# Varying a helical minibinder against a nucleotide hydrolase

The starting design was a 63-residue minibinder that laid two helices against 2'-deoxynucleoside 5'-phosphate N-hydrolase 1 from Mycobacteriales. All structures and binding effects described here came from computer prediction, with no laboratory measurement behind them.

Target sequence: MMAEYPHVQRPKIFVAAPFSNYLNADGVFDRKFRQELEQFYACLASAGFEYFSAQVNEDWGSSPLAPAECVPIDHKELVSSDVVVAVLGSPPSLGVAVELGWASALQKPILILGTAIDSSSMIAGLDRVTNVRFIDRDLGIDVSGRDLGRLVVSRLLPD

Starting binder: MTEKEKERERLKGLLFYLETLHNIVKMQLAHPENFSKKMQKELKKAKKVLEEKIAETKEKLKQ

Here is the predicted structure of the unmutated complex.
Amino acid sequence: MMAEYPHVQRPKIFVAAPFSNYLNADGVFDRKFRQELEQFYACLASAGFEYFSAQVNEDWGSSPLAPAECVPIDHKELVSSDVVVAVLGSPPSLGVAVELGWASALQKPILILGTAIDSSSMIAGLDRVTNVRFIDRDLGIDVSGRDLGRLVVSRLLPD
Amino acid sequence: MTEKEKERERLKGLLFYLETLHNIVKMQLAHPENFSKKMQKELKKAKKVLEEKIAETKEKLKQ
């Protein structure tokens, strides 16, 4: 399959993942979720994918950007990406939902990871208007970032 | 899962893959200055093949 398209680059991935919902009162990002996301990102990088992560861009809350700065950056990065990978969280993040709306309007292919799919009819029905694949609905904080990475890579580089 | 349901899931997976490649090629061709004329021709050829395969896959999913 990949040999048929030797000049097509690997996709750039926009990772839509919960951010503010995982900051504590001191602005420190949840350590367990950060570790899983970092393992996930390492897996993507090892497979040769370029990705954007707002969490990485704002140093997991240590270098926060004002909304007037981060929203245009996130939108530009999503526009320039080939595929969107969304981790919904439980409950679903409002920021991720906005980014899914952008991705759908721009007709970006979307992989949606997480258990909260059925808690929002707008997300649960998104595959009716956009190229969406829902991957294993039990993907909260307890899911291994390596397993997330393998699932995503398998969808983007099928044998 | 029935055989029909298994085939439908296979086609959805194929469609996702094909549309991902199509989007990559479209983004590459939106910046033709980044590629030689030979490469631009190969990307346009790939785009056409992808569009044909996508249309075929969508048609099968309607059945």

Helix 1 made most of the interface. Its F16 rested on a largely hydrophobic patch around target V83, P109, I110 and L111, while its E9 formed a salt bridge with target R133. Farther along, binder I24 and Q28 met the target's N-terminal loop, and helix 2 leaned on that loop's Y5 and H7.

Each mutant was compared with the parent sequence, meaning the best design up to that point. All replacements were in the binder.

## 1. Y17->K

Y17, on helix 1, lay against target M1, M2 and P158. With lysine there, predicted binding was about the same, and the parent sequence stayed. K17 formed a salt bridge with target D159 and hydrogen bonds to the backbone of S154 and L157, which may have offset the loss of the ring.

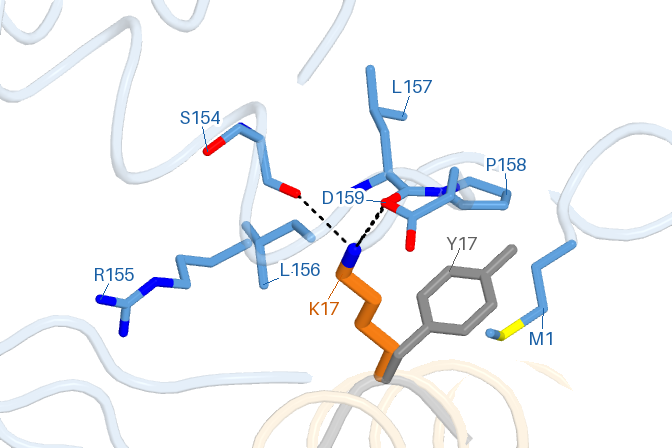
Y17->K near target M1, R155 and D159, with the old side chain gray, the new one orange and target residues blue. Here and below, any dashes link polar atoms that lie close in one sampled model; the text follows the consensus of the predictions, so the two can differ.

## 2. F16->I/V49->L

F16 covered the hydrophobic patch, and V49 on helix 2 touched target Y5. The mutant underperformed in silico and could not be placed reliably on the target. Isoleucine may have covered the patch less well than a flat ring, though either replacement could have been responsible.

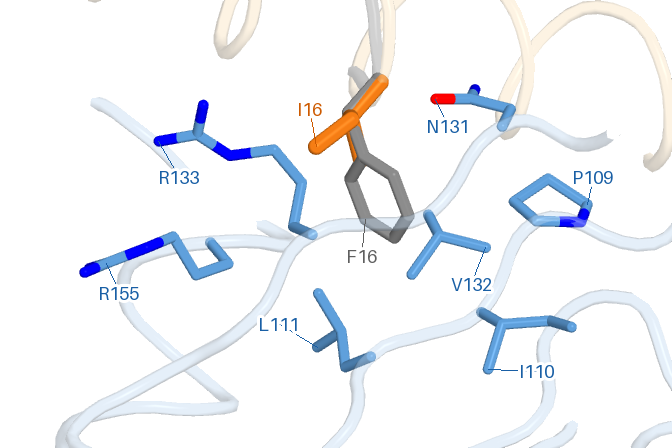
F16->I, laid onto the earlier design's pose, near target P109, L111 and R133.

## 3. F16->Y/M39->G

This pair added a hydroxyl to the ring on the patch and removed a helix 2 side chain that touched target H7. The predicted effect was negative. No dependable binding geometry emerged, but burying a hydroxyl and loosening a helix with glycine were both plausible costs.

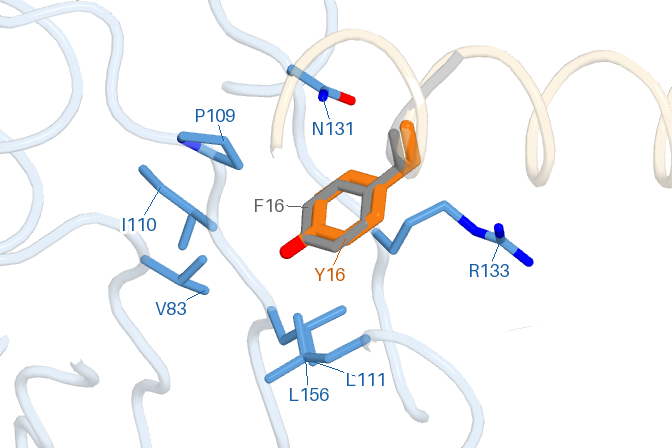
F16->Y among target V83, P109, I110 and L111.

## 4. F16->S/Q28->D

Along with F16 on the patch, this mutant replaced Q28, which hydrogen-bonded to the backbone of target H7 and Q9. Predicted binding was weaker, and the binder's placement was uncertain. Serine probably left the patch uncovered, while the shorter aspartate may have fallen short of the loop.

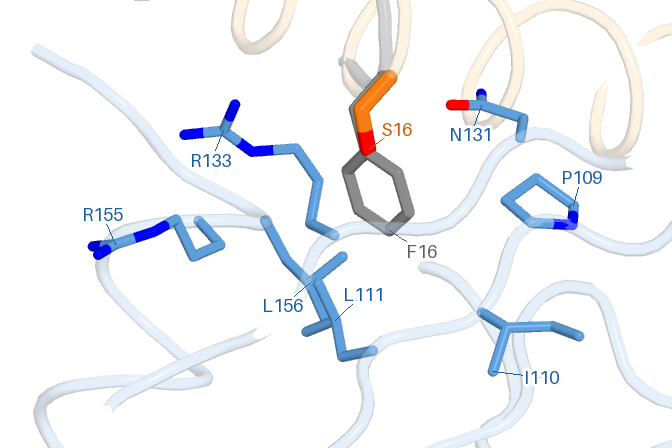
F16->S, superimposed on the earlier design's pose, beside target P109, L111 and N131.

## 5. K53->V

K53, on helix 2, only grazed target Y5. Valine was inferior by the score and gave no trustworthy model of the complex. So slight a contact did not explain the result, although valine's low preference for helices may have mattered.

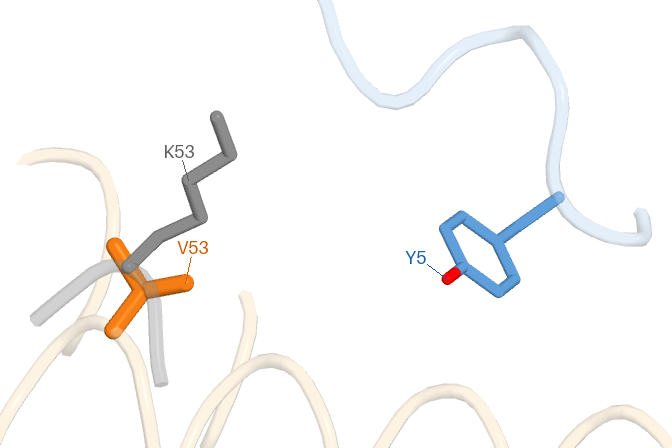
K53->V and target Y5.

## 6. L21->W/A46->I

L21 on helix 1 sat against target Y5 and V8, which A46 on helix 2 scarcely reached. The predicted effect was neutral, so neither replacement was kept. W21 contacted target V8, Q9 and P11 and hydrogen-bonded to the L156 backbone, while I46 met target Y5. Binder Y17, I24 and V25 gave up contacts, however, perhaps cancelling the gains.

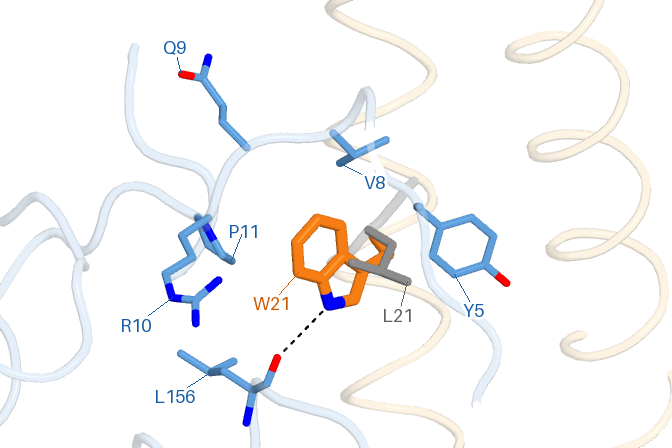
L21->W near target V8, Q9, P11 and L156.

## 7. E42->D/A46->I

The same replacement of A46, at the fringe of target Y5 and V8, now came with a shortening of E42, which rested on target H7. This mutant outperformed in silico and became the parent sequence.

D42 hydrogen-bonded to target H7, and I46 nestled against target Y5, P6 and V8, although binder V49 lost touch with Y5. Isoleucine plausibly filled space that alanine had left empty, but the new hydrogen bond could also have contributed.

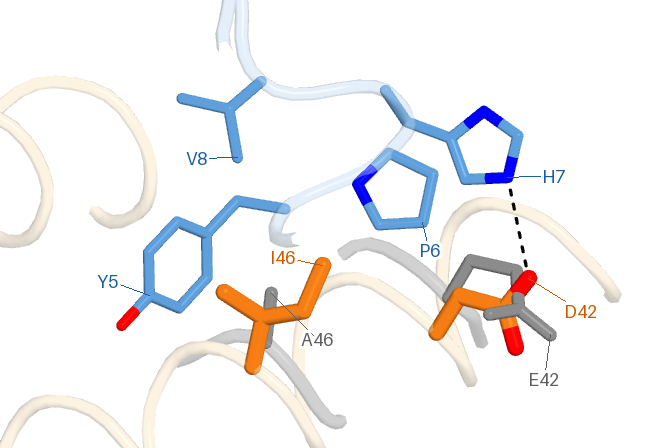
E42->D/A46->I along target Y5, P6, H7 and V8.

## 8. F16->Y/I46->R

F16 lay on the hydrophobic patch and I46 on target Y5, P6 and V8. Predicted binding was far weaker with both replaced, and no reliable arrangement was found. Adding polar groups at two largely nonpolar contacts was a likely cause, with each one's share unknown.

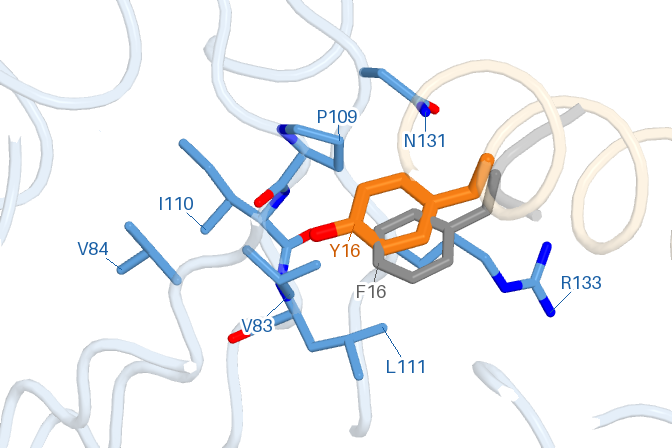
F16->Y, laid onto the earlier design's pose, near target V83, P109 and L111.

## 9. I24->Q/D42->G

I24 fitted among target V8, Q9, P11 and D82, while D42 hydrogen-bonded to target H7. The pair was expected to hurt binding. The complex was too uncertain to read contacts from, but lost hydrophobic packing or a more flexible helix 2 could have accounted for it.

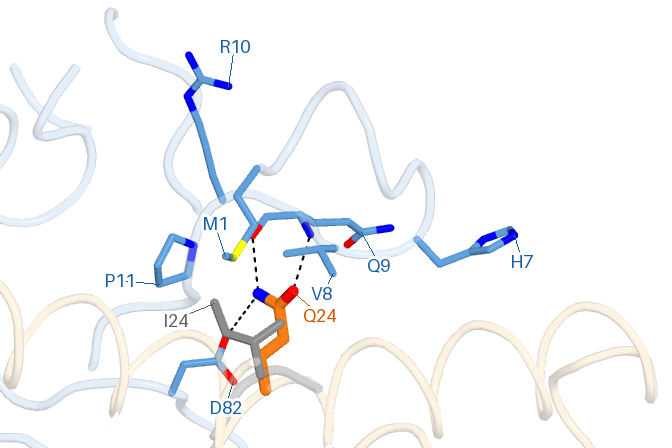
I24->Q among target V8, Q9, P11 and D82.

## 10. T20->V

T20, one helical turn from F16, touched target P11 and V83. Predicted binding was stronger with valine, which was carried forward. V20 kept those contacts and added target P109 and L156. Valine has nearly threonine's shape, with a methyl in place of the hydroxyl, and probably suited these nonpolar neighbours better.

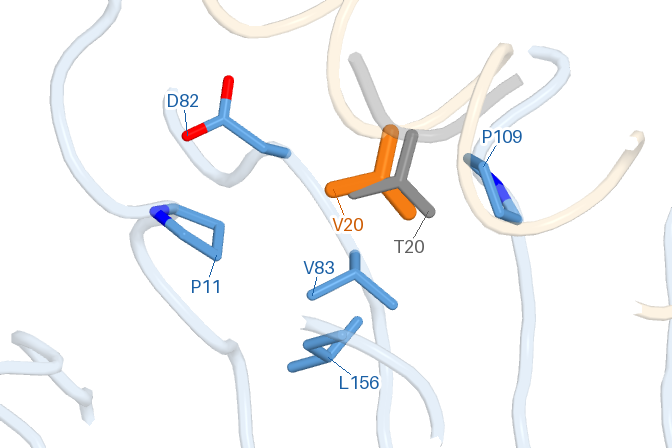
T20->V with target P11, V83, P109 and L156.

## 11. I24->T/L50->W

I24 sat between the target's N-terminal loop and D82, and L50 on helix 2 touched target Y5. The mutant was inferior by the score. T24 hardly reached its former partners, and although W50 found target M1 and V8, binder L21 and I46 lost contacts with the loop. A gap at one position and crowding at the other may have disturbed the fit.

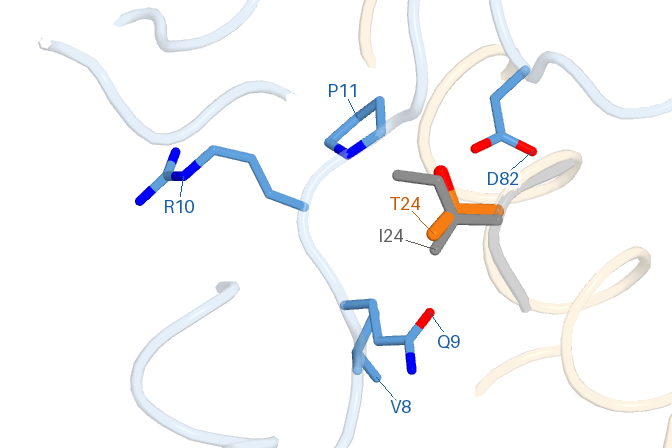
I24->T beside target V8, Q9, P11 and D82.

## 12. F16->T

Here F16, spanning the patch from target V83 to R133, was replaced alone. The predicted effect was strongly negative, leaving no credible docked structure. This isolated the position's importance and suggested that a small, polar side chain could not stand in for the broad ring.

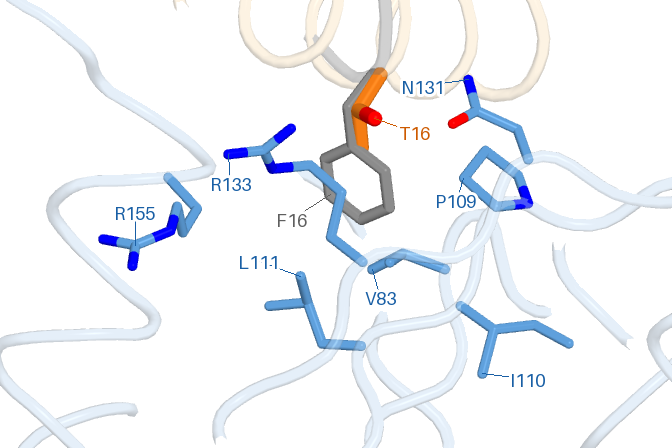
F16->T, superimposed on the earlier design's pose, near target V83, L111 and R133.

## 13. Y17->F

In the parent sequence, Y17 touched target M1, L156 and P158 and hydrogen-bonded to the M1 backbone. Phenylalanine underperformed in silico by a wide margin, with the binder's position unresolved. Since lysine had been tolerated in an earlier parent, a hydrogen-bonding tip may have mattered more here than an aromatic ring.

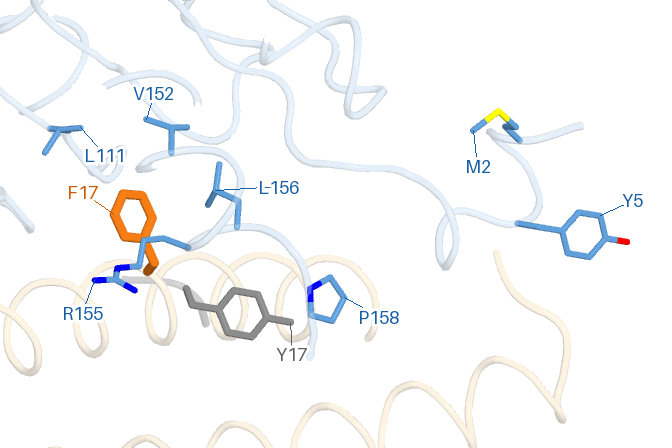
Y17->F near target M2, L156 and P158.

## 14. M27->R

M27, late in helix 1, leaned on target S80. Arginine made predicted binding far stronger and entered the parent sequence. R27 formed a salt bridge with target D82 and a hydrogen bond to Q9. Its long, positively charged side chain apparently tied the binder to two separate target loops.

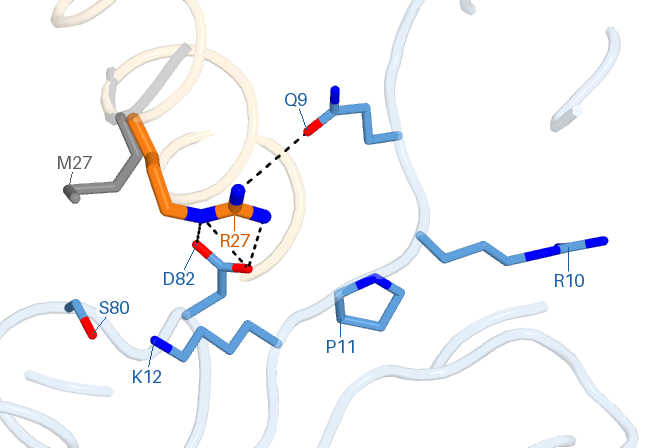
M27->R with target Q9, S80 and D82.

## 15. G13->D/D42->E

G13 on helix 1 only brushed target R133, while D42, here returned to glutamate, had hydrogen-bonded to target H7. The mutant was superior by the score, and both replacements were kept.

D13 formed salt bridges with target R133 and R155, and binder F16 gained contact with R155. These gains probably outweighed E42's fading contact with H7 and a close approach of like charges between binder K12 and target R133, though neither replacement was tested alone.

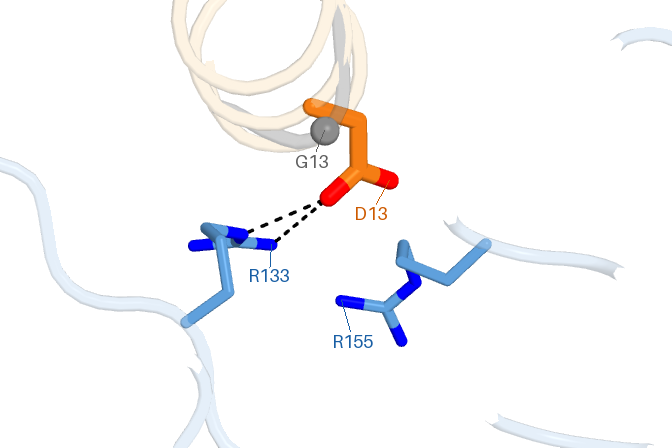
G13->D beside target R133 and R155.

## 16. D13->G/Q28->N

D13 paired with target R133 and R155, and Q28 held the backbone of target H7 and Q9. Replacing both was expected to hurt binding greatly, so the parent sequence stood. The salt bridges vanished, and the shorter N28 no longer made the hydrogen bonds. Losing anchors at both ends of the helix 1 interface likely explained the drop.

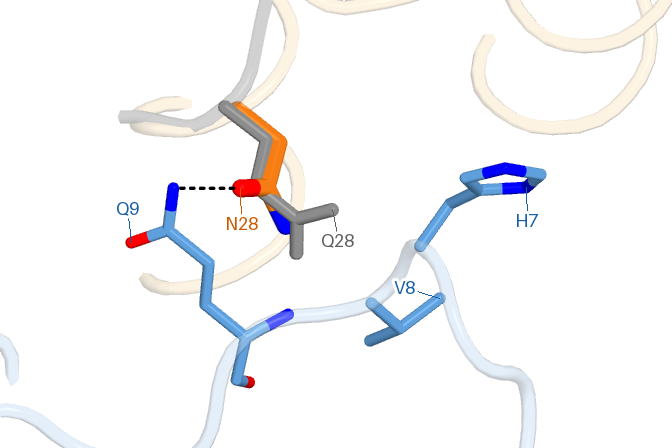
Q28->N near target H7, V8 and Q9.

## The final design and what the target wants

The best design was mutant 15, which carried G13->D/T20->V/M27->R/A46->I relative to the start. Its predicted binding was far stronger than the starting design's, and its interface was modelled with confidence.

Final binder: MTEKEKERERLKDLLFYLEVLHNIVKRQLAHPENFSKKMQKELKKIKKVLEEKIAETKEKLKQ

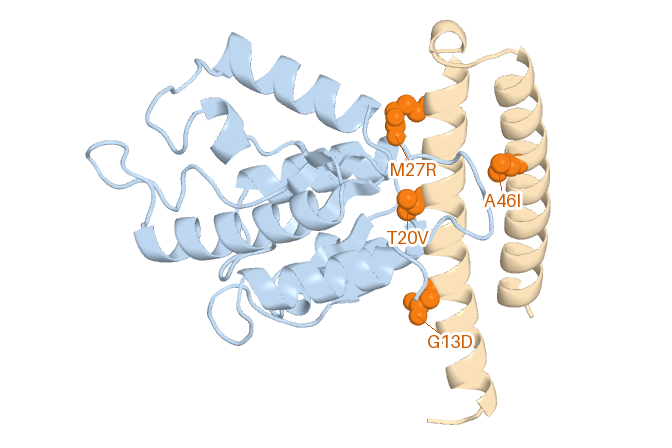
The whole final complex, with the target pale blue, the binder pale orange and side chains that differ from the start as orange spheres.

The predictions favored a hydrophobic centre: phenylalanine at binder position 16 on the target's V83, P109 and L111 patch, with valine beside it at 20. Isoleucines at 24 and 46 appeared to suit the target's N-terminal loop, though that evidence came only from paired replacements.

Around this centre, they favored matched polar groups, most clearly arginine at 27 facing target D82. Paired replacements also supported aspartate at 13 for target R133 and R155, and glutamine at 28 for the loop backbone. Position 17 seemed to want a hydrogen-bond donor, although Y17 showed no such bond in the final model.

The changes to avoid, by these predictions, were threonine at 16, phenylalanine at 17 and valine at 53, each unfavorable alone. Every other mutant that replaced F16, made position 24 or 46 polar, shortened Q28 or put glycine into a helix also underperformed in silico.